Engineer: The target is a phospholipase from Cystobacterineae: MIIKNAPIRRPQTTGTEPSARPATPPARNQVKDSFTGGTTAAQRAAPVSGAPAGDHGKLMSDYLTGAIPPPADFEKVMGYKPFAIQTPHGQRMQDPFGAASVPGKIGPDMEFDPAAKTHDYGYDLLRYYDRVGTPLKPEARKAADAQFRKDMFDYANDQKGAVNRFKFRAWAQIYATAVELNSRVQGYGPP

The starting minibinder is: SAEELMREALANLKRNLRGEIAEFEADLGGSDDEDPKALIRRVEAVIRFLKTVLDVRNRSKTALA

Predicted starting complex, target first:
Amino acid sequence: MIIKNAPIRRPQTTGTEPSARPATPPARNQVKDSFTGGTTAAQRAAPVSGAPAGDHGKLMSDYLTGAIPPPADFEKVMGYKPFAIQTPHGQRMQDPFGAASVPGKIGPDMEFDPAAKTHDYGYDLLRYYDRVGTPLKPEARKAADAQFRKDMFDYANDQKGAVNRFKFRAWAQIYATAVELNSRVQGYGPP
Amino acid sequence: SAEELMREALANLKRNLRGEIAEFEADLGGSDDEDPKALIRRVEAVIRFLKTVLDVRNRSKTALA
Repeated sequence: MIIKNAPIRRPQTTGTEPSARPATPPARNQVKDSFTGGTTAAQRAAPVSGAPAGDHGKLMSDYLTGAIPPPADFEKVMGYKPFAIQTPHGQRMQDPFGAASVPGKIGPDMEFDPAAKTHDYGYDLLRYYDRVGTPLKPEARKAADAQFRKDMFDYANDQKGAVNRFKFRAWAQIYATAVELNSRVQGYGPP
Repeated sequence: SAEELMREALANLKRNLRGEIAEFEADLGGSDDEDPKALIRRVEAVIRFLKTVLDVRNRSKTALA
């Protein structure tokens, strides 16, 4: 049953391919456009000047808090419309189909889902900018990971009872560390 | 290398978790309405749970090797 996950966003049908493939349909032709294998993106994308100006960490934070709207063609490129929620700690933008999925189910499962959905939107922004040929600088991924850490600790600190707060703070440390390690291993590039 | 980054991350995580435990112990020193034995048992259960998670992480690393 379960979800077809109507919330699952990219209709990557059967194949979850090795993911080097962005979903944009166009085949190609020109320089870069749709993807085929990754080499070209870098060669052609030599992002001459389409990259956003300014501090990419602040840009990412502004996206995640909704201070700026998603890129105008985000839905066309990424296949979904980000969703805004209100939290006790401010507004957050989310991939409504994202969810935390921890291996082995050895920690909190649903309690960090809102934080994970915001983090998924941030990573989808990294993928969006990579797909359109103007990838964001490492500061953007660092900011997305930092928002994830903050959101989990905010949830933990809101819990009643010292034992409960400790439990969720400990898990927040574990999950944030795992995400940040993965980002370091990937060079803070698009995921 | 990824192994060096993982080792560094685990060391930082252990340090951060020790800080969380110390902060938790300070909170308990502020008084609790619950029975002390029950509270201590809860704390020990949480610590044991975290040790299990760290152990599973080490096994995952080994399996990747």

Analyst: All the structures and outcomes discussed here are computed predictions, plausible but not confirmed by measurement.

Engineer: How does predicted affinity change when the binder carries L13→K/E23→P/D27→N?

Analyst: Predicted affinity falls, so the starting design remains our template. There, binder L13 rests against target Q173, I174 and T177, E23 forms a salt bridge with target R169, and D27 grazes target A162. The variant has no reliable placement on the target. A partly buried lysine or a helix-breaking proline could be responsible, but the mutations' effects cannot be separated.

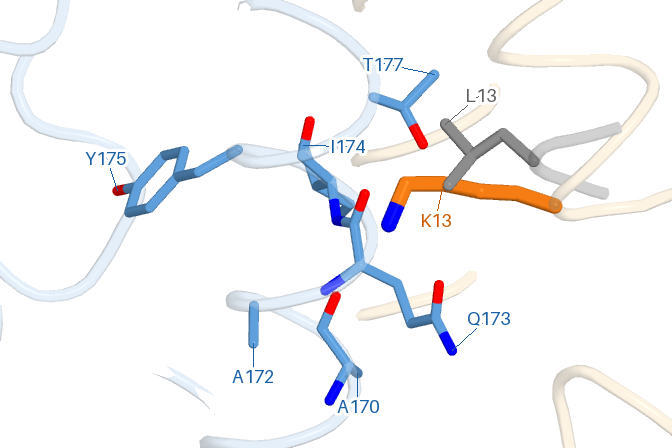
L13→K overlaid on the earlier pose near target Q173, I174 and T177, with the old side chain gray, the new one orange and target residues blue. Throughout, dashed lines are the polar contacts of just the one model drawn; the text follows the consensus of the predictions, so the two can differ.

Engineer: Would E20→Q be expected to mature affinity?

Analyst: No, it erodes predicted affinity. Binder E20, in the first helix, lies against target F166, R169 and Q173, with a salt bridge to R169 and a hydrogen bond to Q173. With glutamine, no convincing bound arrangement emerges. The two side chains are similar in size, so the missing negative charge is the likely cause.

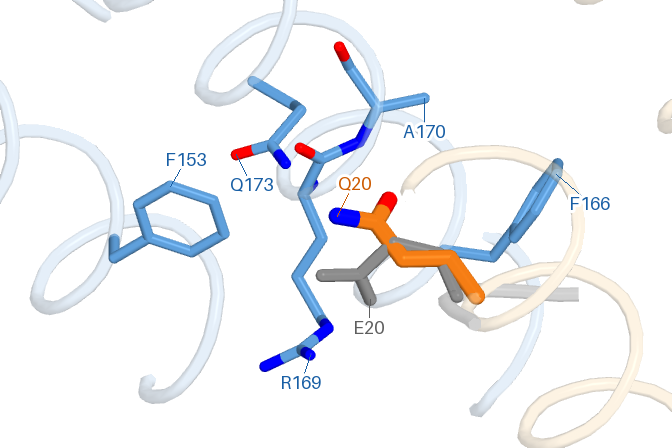
E20→Q with target F166, R169 and Q173.

Engineer: Does F24→V make the modelled binder stickier to the target?

Analyst: No, it is predicted to be less sticky. Binder F24 reaches from the first helix to a hydrophobic patch of target A162, V163 and F166, whereas the valine variant cannot be placed with confidence. Valine is also hydrophobic, but probably too short to cover that patch.

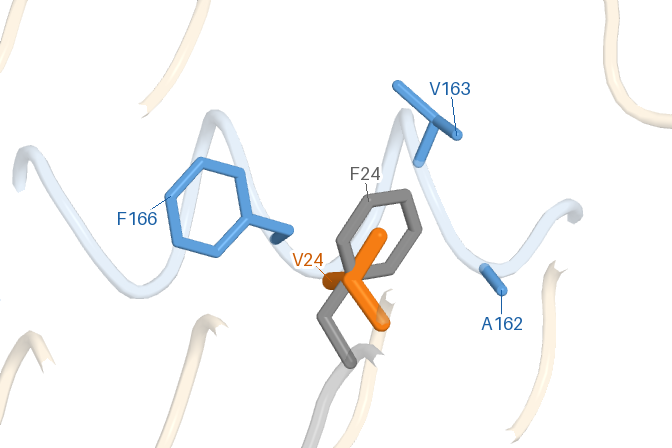
F24→V with target A162, V163 and F166.

Engineer: Describe the change in predicted affinity from E23→R.

Analyst: Predicted affinity rises, and this variant becomes the template. The first-helix glutamate's salt bridge to target R169 gives way to an arginine lying against R169, positive beside positive. The binder shifts, and its F49 loses contact with target I106. Arginines can stack their flat ends together, but these contacts do not really explain the gain.

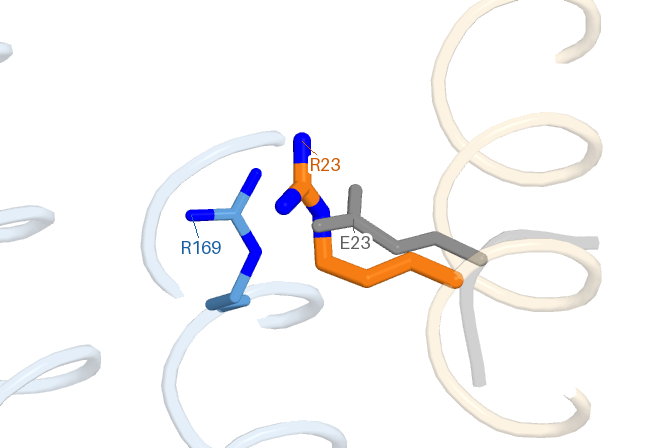
E23→R beside target R169.

Engineer: Would F24→Y count as affinity-maturing in the predictions?

Analyst: No, predicted affinity stays about flat, and the template keeps F24. Although the binder shifts, tyrosine meets the same target residues, A162, V163 and F166. Given the valine result, this suggests that the patch suits a large aromatic ring and gains little from a hydroxyl.

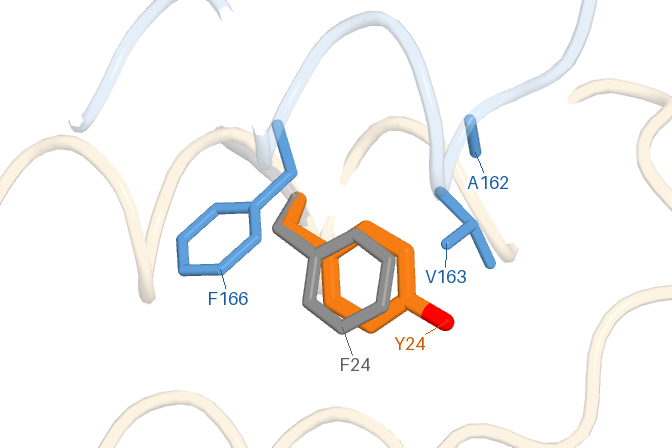
F24→Y with target A162, V163 and F166.

Engineer: Is P36→D predicted to make the binder stickier?

Analyst: Yes, stickier as modelled, so D36 joins R23 in the template. The proline, in the binder's second helix, has no consistent target contact, and the aspartate only brushes target V163. The pose changes, with binder L17 leaving target Q173. So faint a contact hardly accounts for the gain; an effect on the helix or its positioning seems more plausible.

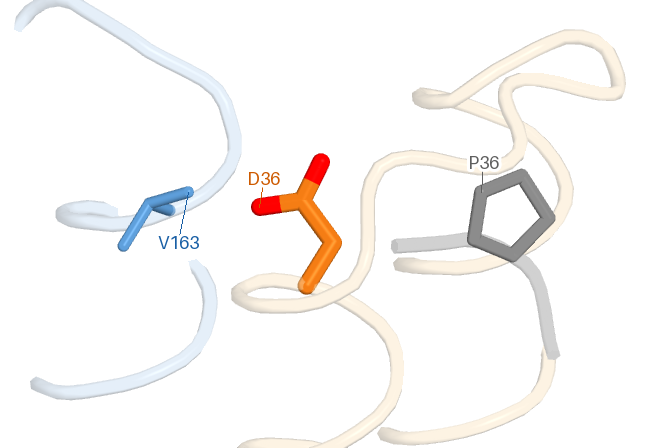
P36→D near target V163, with the old binder overlaid on the new pose.

Engineer: What does E20→Q do to predicted affinity on this template?

Analyst: Predicted affinity falls sharply. Binder E20 still pairs with target R169 and hydrogen-bonds to target Q173, while the glutamine variant has no dependable pose. The adopted mutations apparently do not compensate for losing that charge.

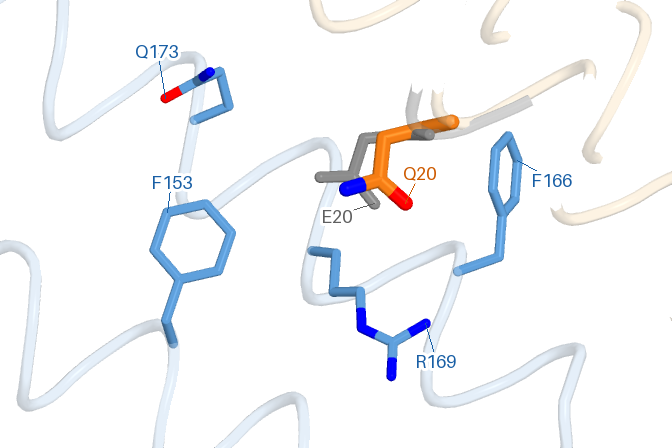
E20→Q with target F153, F166, R169 and Q173.

Engineer: Would R57→K be expected to mature affinity?

Analyst: No, computed affinity is essentially level, and R57 stays. In this template, neither arginine nor lysine at this third-helix position holds a lasting target contact, which may be why exchanging one positive side chain for another matters little.

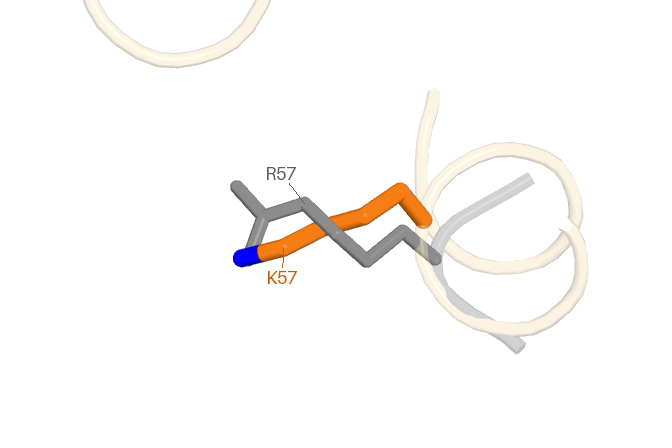
R57→K, with no target residue close enough to draw.

Engineer: Does F24→N give a stickier binder in the predictions?

Analyst: No, it is predicted to be far less sticky. The binder gives up the ring that covers target A162, V163 and F166, and its placement becomes uncertain. A small polar amide is probably a poor match for that greasy surface. Of the replacements, only aromatic tyrosine keeps pace with phenylalanine.

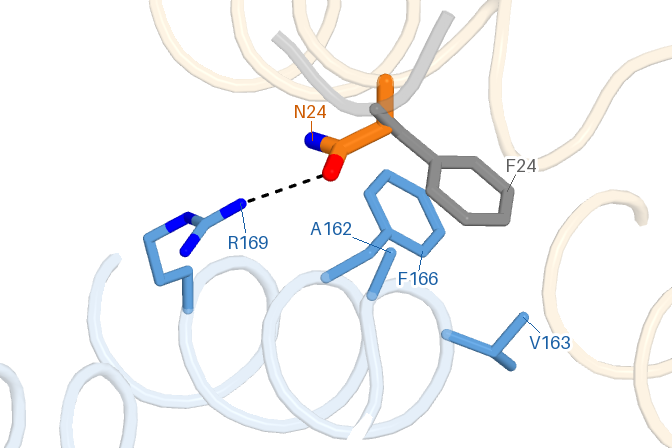
F24→N with target A162, V163, F166 and R169.

Engineer: How does predicted affinity respond to M6→S?

Analyst: Predicted affinity drops steeply. Binder M6, early in the first helix, leans on target L181, whereas serine only skims target L181 and R184. Neighboring binder L5 also loses its contact with target V185, so this end of the helix seems to loosen.

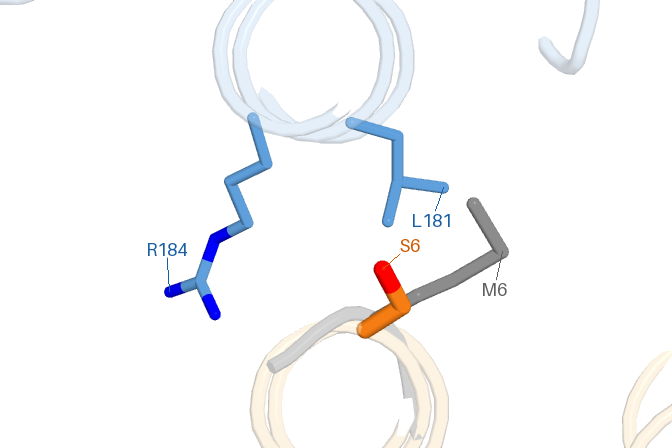
M6→S near target L181 and R184, with the old binder overlaid on the new pose.

Engineer: Would L50→S be considered affinity-maturing, as modelled?

Analyst: Yes, it matures predicted affinity, and the template now carries R23, D36 and S50. Neither leucine nor serine at this binder loop position touches the target consistently. However, the binder resettles: its L17 regains target Q173, and its L54 meets target T177 and A178. The benefit is probably indirect, with the loop changing how other side chains reach the surface.

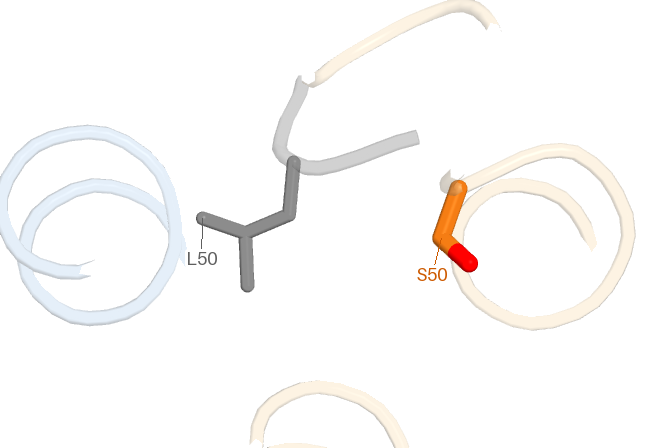
L50→S, with the old binder overlaid on the new pose and no target residue close enough to draw.

Engineer: With that loop in place, is E20→Q predicted to make the binder stickier?

Analyst: No, far less sticky by prediction. The template's E20 retains its contacts with target F166, R169 and Q173, and glutamine again leaves no trustworthy pose. A loss on three different templates strengthens the inference that the carboxylate anchors this interface.

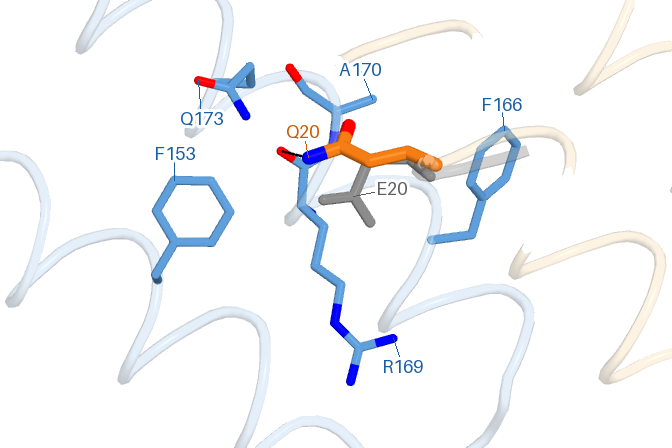
E20→Q with target F166, R169, A170 and Q173.

Engineer: Describe the effect of S60→A on predicted affinity.

Analyst: Predicted affinity holds steady, so the template is unchanged. The serine, in the binder's third helix, has no persistent target contact. Alanine just reaches target W171, and binder V53 picks up target I174, but these additions appear too small to matter here.

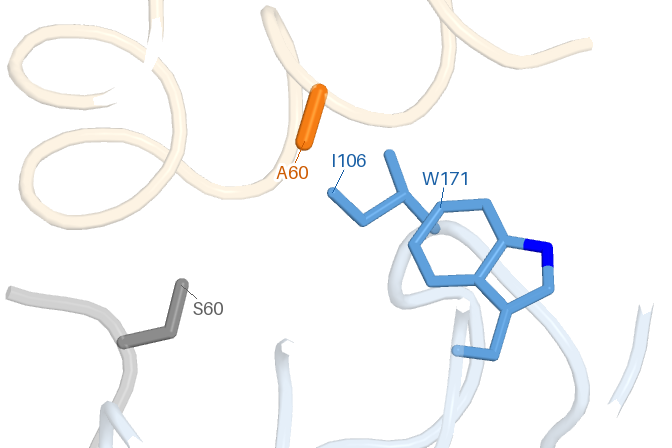
S60→A near target I106 and W171, with the old binder overlaid on the new pose.

Engineer: Would R57→K mature predicted affinity on the current template?

Analyst: No, predicted affinity remains about flat, and arginine stays. Binder R57 now lies against target Y175 and A178 and hydrogen-bonds to Y175. Lysine keeps the packing without the hydrogen bond, which suggests that the bond contributes little.

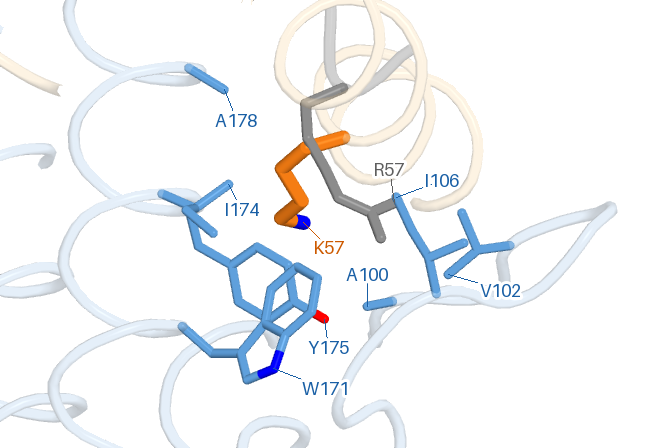
R57→K with target W171, I174, Y175 and A178.

Engineer: Does D27→E make the modelled binder stickier?

Analyst: No, it is predicted to be about equally sticky and is not adopted. Both side chains touch target A162 from the first helix, and the longer glutamate adds a salt bridge to target R165. Meanwhile the pose moves and binder R57 loses its packing against target Y175, possibly offsetting the new bridge.

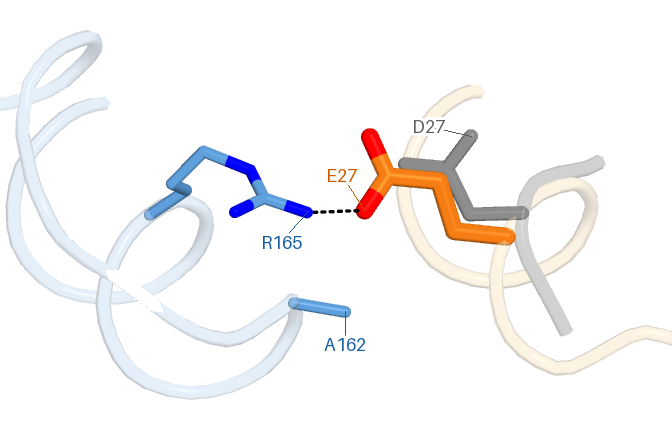
D27→E with target A162 and R165.

Engineer: What happens to predicted affinity with D27→E/K51→G/S60→A?

Analyst: Predicted affinity rises greatly, and all three mutations enter the template. Binder E27 keeps the contact with target A162 and adds the bridge to R165. Loop position 51 has no regular target contact as lysine or glycine, while A60 settles against target W171, which serine does not. As the binder shifts, its V53 gains target A178, and its V56 and R57 gain target I174. Binder L17 loses target Q173, and binder L54 loses target T177 and A178.

D27→E and S60→A are each roughly neutral alone. Glycine may let the loop bend so that the third helix sits better, but no variant isolates K51→G, so the credit belongs to the combination.

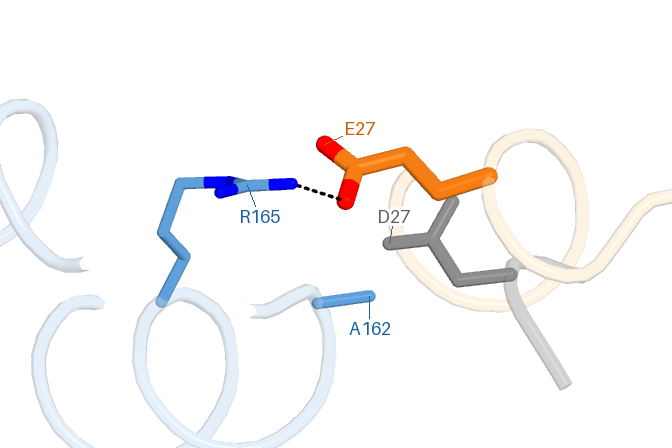
D27→E in the combined variant, with target A162 and R165.

Engineer: Would M6→D be expected to mature affinity?

Analyst: No, computed affinity hardly moves, and M6 stays. Like methionine, aspartate rests against target L181, and binder A2 gains a contact with target V185. Serine largely loses the L181 contact, so keeping this end of the helix seated may matter more than hydrophobicity itself. The two mutations are on different templates, however, which limits the comparison.

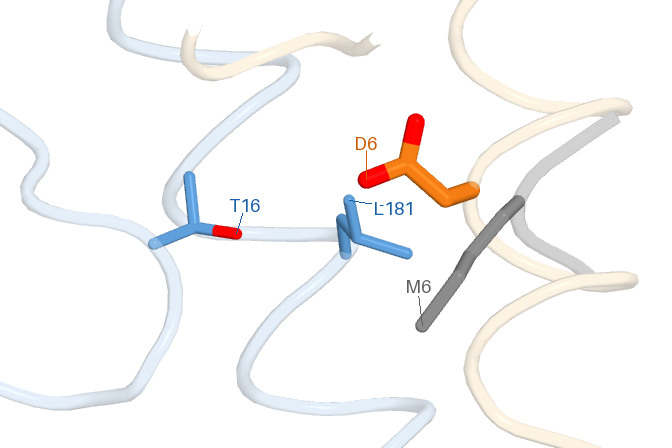
M6→D with target T16 and L181.

Engineer: Which design comes out best overall?

Analyst: The one carrying E23→R/D27→E/P36→D/L50→S/K51→G/S60→A, which has a confidently modelled interface and is predicted to bind far better than the start. Its sequence is: SAEELMREALANLKRNLRGEIARFEAELGGSDDEDDKALIRRVEAVIRFSGTVLDVRNRAKTALA

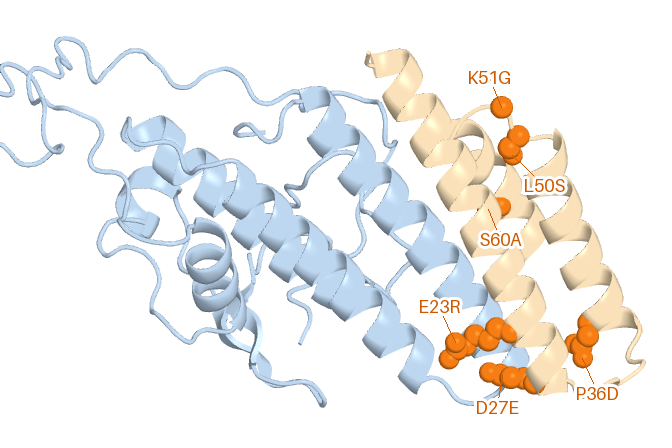
The whole final complex, with the target pale blue, the binder pale orange and side chains that differ from the start as orange spheres.

Engineer: What does this target want from a binder?

Analyst: The predictions favor a first helix with glutamate at 20, facing target R169 and Q173, and an aromatic ring at 24, over target A162, V163 and F166. They also favor a side chain at 6 that stays against target L181, as methionine does and, on the final template, aspartate too. Binder L13 covers target I174 and T177, though its contribution is not isolated. At 23, arginine is preferred to glutamate despite the nearby positive charge.

Elsewhere, the predictions favor aspartate at binder position 36 and serine at 50, probably for positioning. They favor E27, G51 and A60 as a set, with the acid reaching target R165 and the third helix lying along target W171, I174 and A178. They argue against glutamine at binder position 20, small nonaromatic residues at 24, serine at 6, and the combination L13→K/E23→P/D27→N.